Researcher: The site centres on an exposed phenylalanine, on a strand leading into an acidic loop. The target is a fluoroacetyl-CoA thioesterase from Bacteroidota, and the binder is a nanobody.

Target sequence: MKKQLTTGIRGELSIIVTEKDTAARYGSGLIEVFATPAMIGLMEATAQQSVMSHLPPGSITLGTEVNIKHLKATPIGKKVICYSELKVVDGRRLEFSVQAFDEEGEIGCGTHTRFIVDKEKFINKLNTGK

Starting nanobody: EVQLLESGGGEVQPGGSLRLSCAASGFTVGSYTVSWYRQAPGKQREWVSTITDDGFLVYAESVKGRFTISRDNAKNTLYLQMSSLRAEDTAVYYCAKRDEDAPTVEGDDSFYWGQGTLVTVKP

In silico complex, binder last:
């Protein structure tokens, strides 16, 4: 039975920060700490995966907005866990709250917007020139 | 205008239990992420637990399975139920709320803090 796409759907993912996840590696900063864009990537993945089984067949979501604060630096080797909750369902537009923690507390929070699209239609539009 | 007042600390034997309370004013505890921290003598303040505005309960590894964070929105109060207490849990316990207007890079300066309540676990 297919699950309904309703507010309150929660997501959770975790990672261990590696050298590849650092600001120095991303080029977004100079220090070997968990990069803001890497945290955003984790937040997007958490939100995206939380609703995958609730979408119409053949549908995916695409991220369109990220509005977050990066609250604390996290060193290589530390665990980061991210939580999401689906807050708004407005037609094809989905809005999530997202929050991330390391072993010493909250490291980031904010909102993320995704839009439901038909995967094949979207890819076809990209391939045919606009 | 944000104020946090901790209570419920005291002396306890190893293996014992205590419940800490944090009475909040100037904000709705159920609408914001709020946390417990602790500071042992001679040590840096360390995170203990957080309840998010969305109701996620998150714990430091050292207290997972022994401590439970909760809130009572009608009383505007945050709680920390501590059990199986150990000597290393001896600390001043603080509740905290992030100051939404403070620069986030400032660490502890970006929080509103209570005055703390002392928990002593006898050796």
């Amino acid at each position: 039975m297919k699950k309904q796409l309703t507010t309150g759907i929660r997501g959770e993912l975790s990672i261990i920060v590696t050298e590849k996840d650092t600001a120095a590696r991303y080029g977004s900063g100079l220090i070997e700490v968990f990069a803001t864009p890497a945290m955003i990537g984790l937040m997007e993945a958490t939100a995206q995966q939380s609703v995958m089984s609730h979408l119409p067949p053949g549908s995916i979501t695409l991220g369109t907005e990220v509005n977050i604060k990066h609250l604390k630096a996290t060193p290589i080797g530390k665990k980061v866990i991210c939580y999401s909750e689906l807050k708004v369902v407005d037609g094809r537009r989905l809005e999530f709250s997202v929050q991330a923690f390391d072993e010493e507390g909250e490291i980031g929070c904010g909102t993320h917007t995704r839009f439901i699209v038909d995967k094949e239609k979207f890819i076809n539009k990209l391939n045919t020139g606009k | 205008e944000v104020q946090l007042l901790e209570s419920g600390g005291g002396e306890v034997q190893p293996g014992g239990s205590l419940r800490l309370s944090c009475a909040a004013s100037g904000f709705t505890v159920g609408s914001y992420t709020v946390s417990w921290y602790r500071q042992a003598p001679g040590k840096q303040r360390e995170w203990v637990s957080t309840i998010t505005d969305d109701g996620f309960l998150v714990y430091a590894e050292s207290v997972k399975g022994r401590f439970t964070i909760s809130r009572d929105n009608a009383k505007n109060t945050l709680y920390l139920q501590m059990s199986s207490l150990r000597a290393e849990d001896t600390a001043v316990y603080y509740c905290a709320k992030r100051d939404e207007d403070a620069p986030t890079v400032e660490g502890d300066d970006s929080f509103y803090w209570g005055q703390g309540t002392l928990v002593t676990v006898k050796p």

Modeller: All structures and outcomes here are computed, with no binding measurements behind them. Numbering is sequential along each chain, without an antibody scheme. That phenylalanine, target Phe101, meets the binder's framework Trp47 and its CDR2 residues Thr50, Thr52 and Val58.

Researcher: With the starting design as parent, what does tyrosine in place of Gly55 do in CDR2?

Modeller: Predicted affinity is about unchanged, so the parent stays. Glycine and tyrosine both merely graze target Arg10, suggesting that the ring finds little to grip.

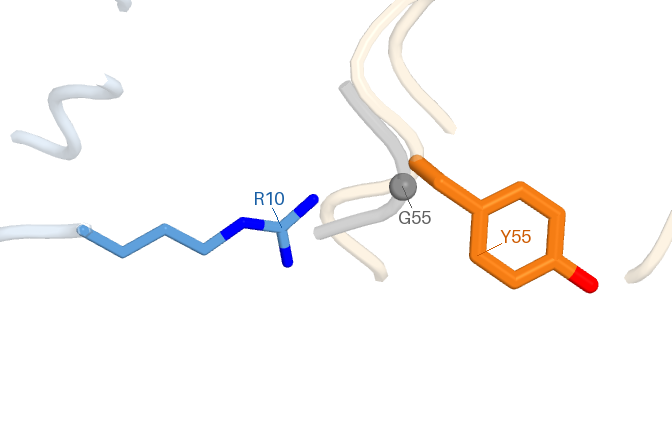
Tyrosine (orange) in place of Gly55 (gray), with target Arg10 (blue). These views use one predicted model apiece and draw its polar contacts as dashes; the description keeps to bonds found in a majority of the models.

Researcher: And glutamate in place of Phe56 in CDR2, with tyrosine in place of Arg98 in CDR3?

Modeller: The predicted effect is strongly negative. Phe56 rests against target Arg10, Tyr83 and Ser84, and Arg98 against target Leu71. The variant has no reliable pose, and either substitution could be responsible.

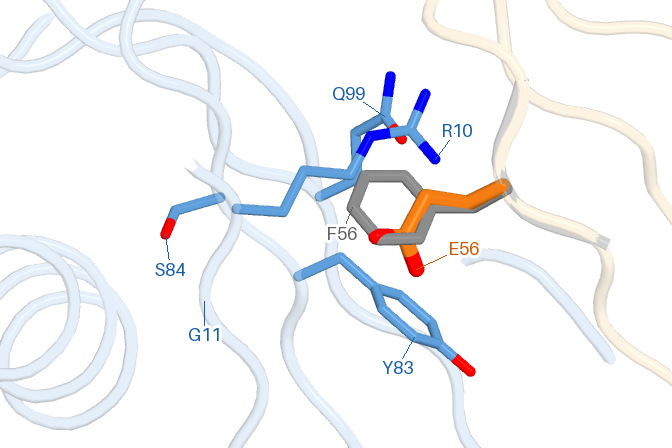
Glutamate in place of Phe56, overlaid on the parent's pose, with target Arg10, Tyr83 and Ser84.

Researcher: What about isoleucine in place of Arg98, alone?

Modeller: Predicted affinity decreases sharply, and the binder's placement becomes uncertain. Isoleucine is hydrophobic, but may lack the reach that lets arginine lie against target Leu71. The lost charge could also matter.

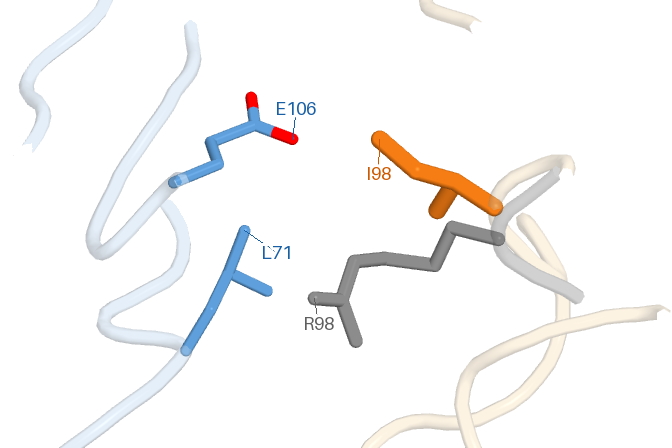
Isoleucine in place of Arg98, overlaid on the parent's pose, with target Leu71 and Glu106.

Researcher: Histidine in place of Asp54 in CDR2, plus serine in place of Thr104 in CDR3?

Modeller: Together they have a large negative predicted effect. Asp54 forms a salt bridge with target Lys87 and hydrogen bonds with target Ser97 and Arg10, while Thr104 leans on target Leu71. A charge and a methyl group go together, and without a dependable pose their costs cannot be separated.

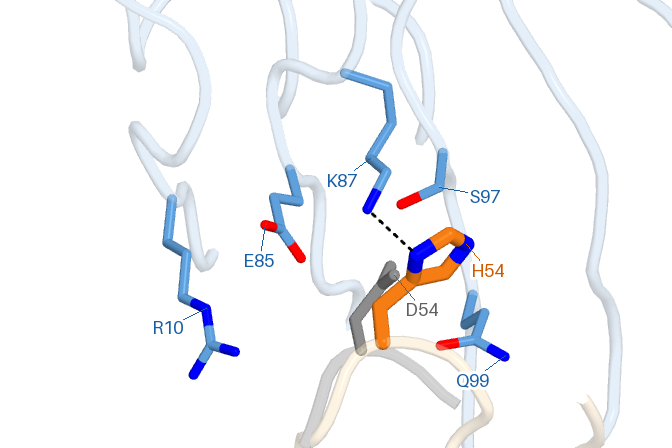
Histidine in place of Asp54, with target Arg10, Lys87 and Ser97.

Researcher: How does leucine in place of Asp54 fare?

Modeller: Predicted affinity decreases. Its contacts are uncertain, but leucine's nonpolar side chain cannot replace the bonds to target Lys87 and Ser97, which probably explains the loss.

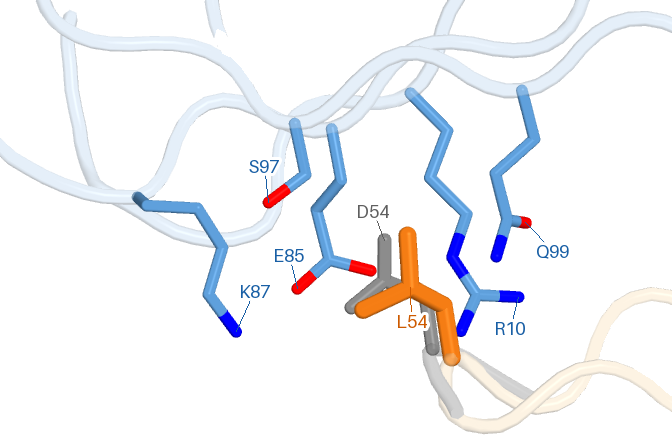
Leucine in place of Asp54, with target Glu85, Lys87 and Ser97.

Researcher: And methionine in place of Val58?

Modeller: There is a large decrease in predicted affinity. Valine nestles against target Tyr83 and Phe101. No clear binding arrangement emerges for methionine, whose longer, flexible chain may fit those rings poorly.

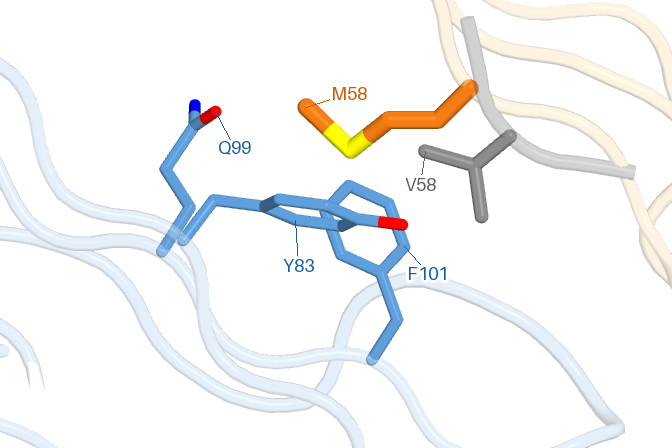
Methionine in place of Val58, with target Tyr83 and Phe101.

Researcher: What happens with isoleucine in place of Phe56?

Modeller: Predicted affinity holds roughly steady, and the parent is retained. Isoleucine keeps the packing against target Tyr83 while giving up Arg10 and Ser84, so covering Tyr83 seems to be this position's main contribution.

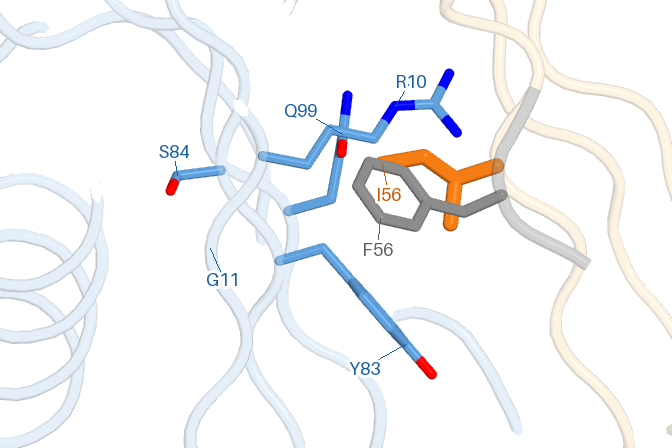
Isoleucine in place of Phe56, with target Arg10, Tyr83 and Ser84.

Researcher: Valine in place of Phe56, together with alanine in place of Arg98?

Modeller: Predicted affinity decreases greatly, leaving no trustworthy pose. Both side chains shrink, plausibly withdrawing from target Tyr83 and Leu71 respectively, but this design does not tell us how valine would do alone.

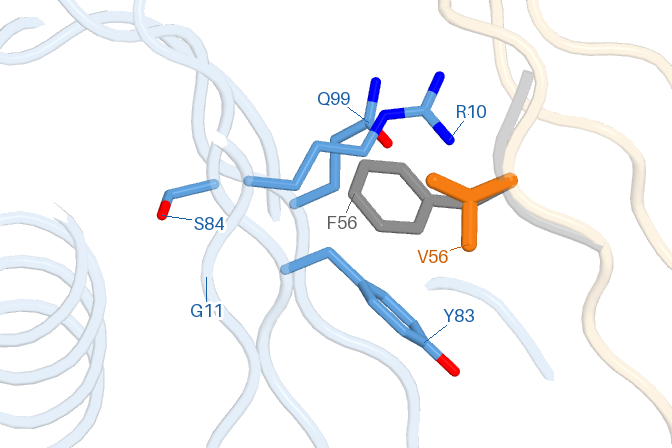
Valine in place of Phe56, overlaid on the parent's pose, with target Arg10, Tyr83 and Ser84.

Researcher: In CDR1, what about glutamate in place of Thr33?

Modeller: Its predicted effect is strongly negative. Threonine lightly brushes target Gln99 and Glu106. Glutamate may be repelled by the latter, though the modelled complex is too uncertain to show it.

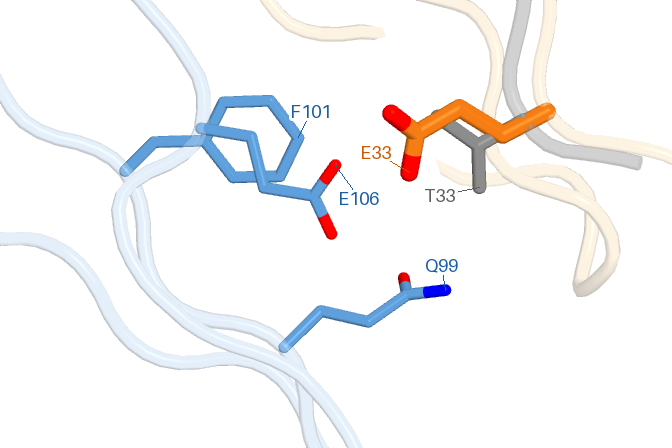
Glutamate in place of Thr33, with target Gln99, Phe101 and Glu106.

Researcher: And asparagine in place of Phe56?

Modeller: Predicted affinity decreases steeply, and the new contacts are unresolved. A small polar amide probably cannot cover target Tyr83 as phenylalanine or isoleucine does.

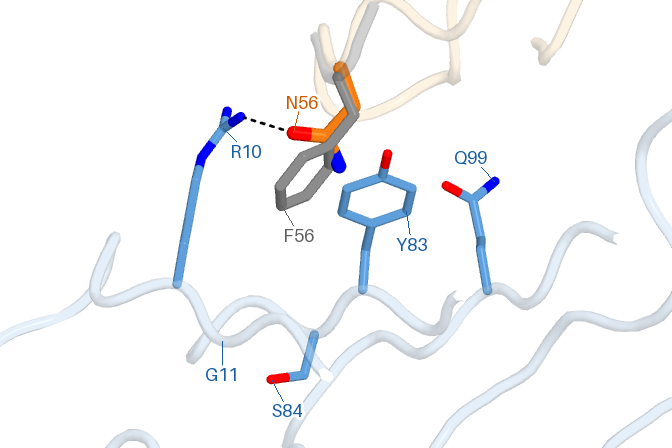
Asparagine in place of Phe56, with target Arg10, Tyr83 and Ser84.

Researcher: What does glutamate in place of Asp108 do in CDR3?

Modeller: The predicted effect is positive, and this design becomes the parent. Aspartate has no stable target contact, while the longer glutamate just reaches target Glu104. Binder Arg98 also comes near target Lys69. Both pairings are between like charges, so the contacts do not explain the gain.

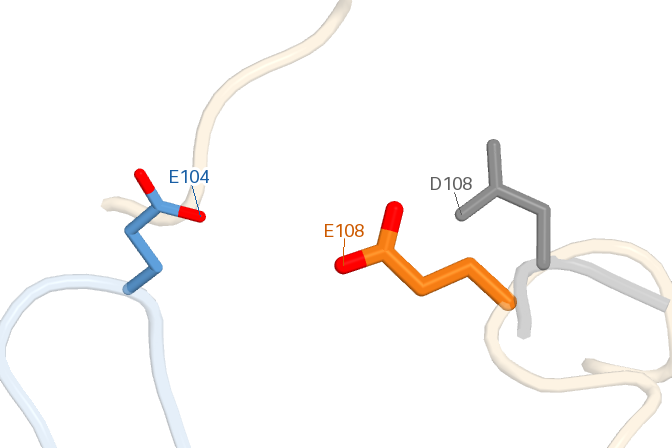
Glutamate in place of Asp108, with target Glu104.

Researcher: On that parent, asparagine in place of Thr33?

Modeller: Predicted affinity increases, so Asn33 is carried forward with Glu108. Threonine only skims target Glu106 in this parent, whereas asparagine hydrogen bonds to target Gln99 and Glu106. Its neutral amide seems well suited to these polar partners, even though binder Thr52 loses its own bond to Gln99.

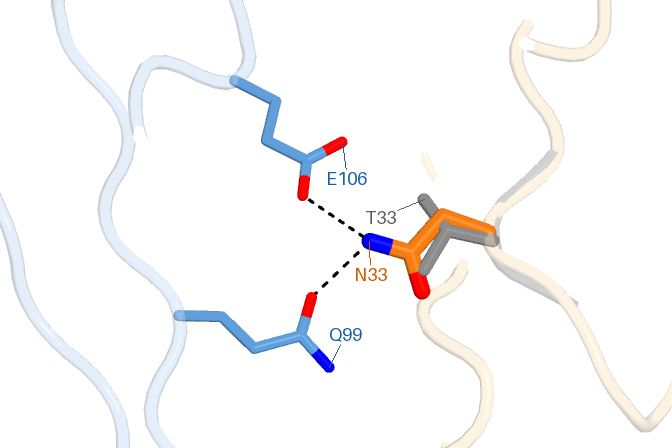
Asparagine in place of Thr33, with target Gln99 and Glu106.

Researcher: And tyrosine in place of Asn33?

Modeller: That has a large negative predicted effect, so Asn33 stays. Tyrosine keeps the hydrogen bond to target Gln99 and presses against Gln99, Phe101 and Glu106, but no longer hydrogen bonds to Glu106. Binder Phe56 gains packing with target Gln99, and binder Arg98 a salt bridge with target Glu106. However, binder Thr52 and Asp53 lose contacts with Gln99, and binder Asp54 its packing against target Glu85. The bulky ring may unsettle CDR2, costing more than the new contacts return.

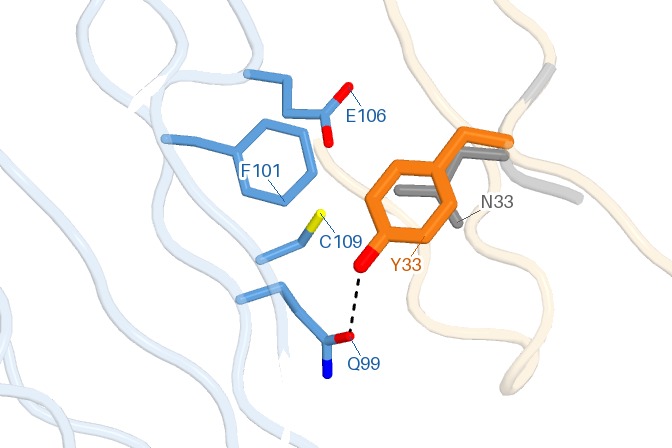
Tyrosine in place of Asn33, with target Gln99, Phe101 and Glu106.

Researcher: What about leucine in place of Asp53 with aspartate in place of Gly55, both in CDR2?

Modeller: The pair increases predicted affinity, and both enter the parent. Asp53's hydrogen bond to target Gln99 gives way to a glancing leucine contact, while Asp55, like glycine, hardly meets target Arg10. Shifting the negative charge toward that arginine might help, but the contacts offer no clear explanation, and neither substitution can be credited alone.

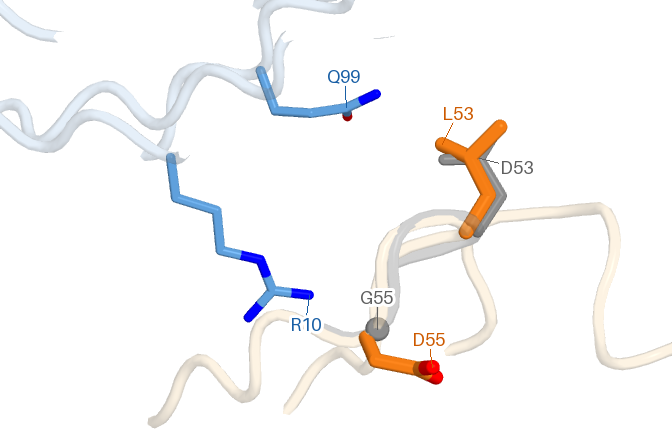
Leucine in place of Asp53 and aspartate in place of Gly55, with target Arg10 and Gln99.

Researcher: And glycine in place of Asp54?

Modeller: Predicted affinity decreases sharply, and Asp54 is kept. The backbone hydrogen bond to target Arg10 survives, but the side-chain interactions with target Lys87, Ser97 and Glu85 vanish. As with leucine, this suggests that the carboxylate is valuable despite the like charge of Glu85 nearby.

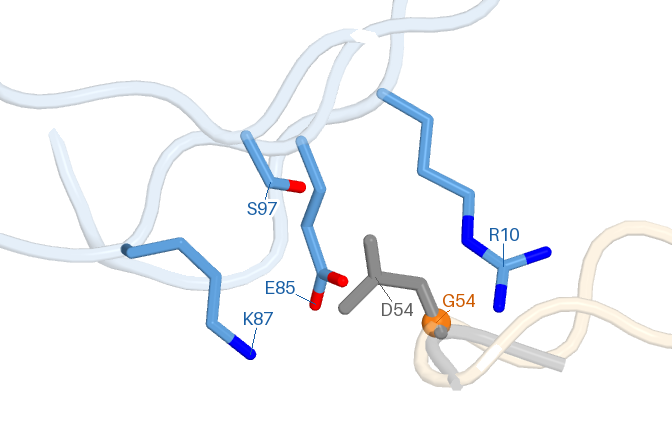
Glycine in place of Asp54, with target Arg10, Glu85, Lys87 and Ser97.

Researcher: Which design ranks highest overall?

Modeller: The one carrying Asn33, Leu53, Asp55 and Glu108. Its predicted affinity is far above the starting design's, and its interface is modelled with confidence.

Its sequence: EVQLLESGGGEVQPGGSLRLSCAASGFTVGSYNVSWYRQAPGKQREWVSTITLDDFLVYAESVKGRFTISRDNAKNTLYLQMSSLRAEDTAVYYCAKRDEDAPTVEGEDSFYWGQGTLVTVKP

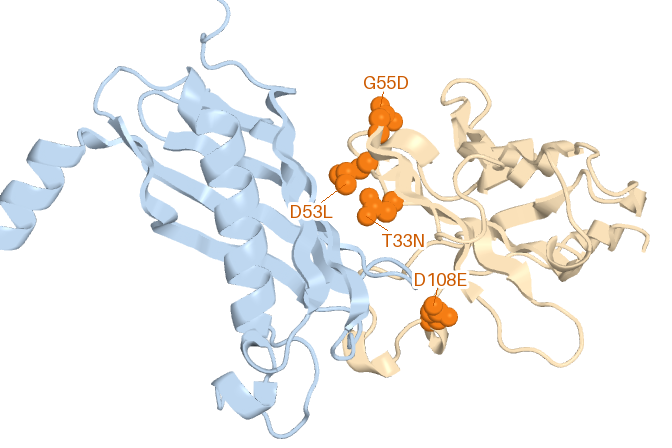
The whole final complex, with the target pale blue, the binder pale orange and side chains that differ from the start as orange spheres.

Researcher: What does this target want from a binder?

Modeller: The predictions favor a snug cover over target Phe101 and Tyr83, surrounded by matched polar groups. Binder Trp47, Thr50 and Thr52 supply part of that cover, though none is varied here. Completing it are a compact valine at 58 and a sizeable hydrophobic residue at 56, either phenylalanine or isoleucine. Around it, they favor aspartate at 54 for target Lys87 and Ser97, asparagine at 33 for target Gln99 and Glu106, and the long arginine at 98 against target Leu71. Binder Glu100 and Thr104 add contacts along target Lys69 to Leu71. Binder Glu108 and the Leu53 and Asp55 pair are also favored, for less clear reasons.

The predictions argue against removing the carboxylate at 54, putting an acid or a bulky ring at 33, using a small polar residue at 56, lengthening 58 to methionine, or exchanging Arg98 for a shorter hydrophobic side chain.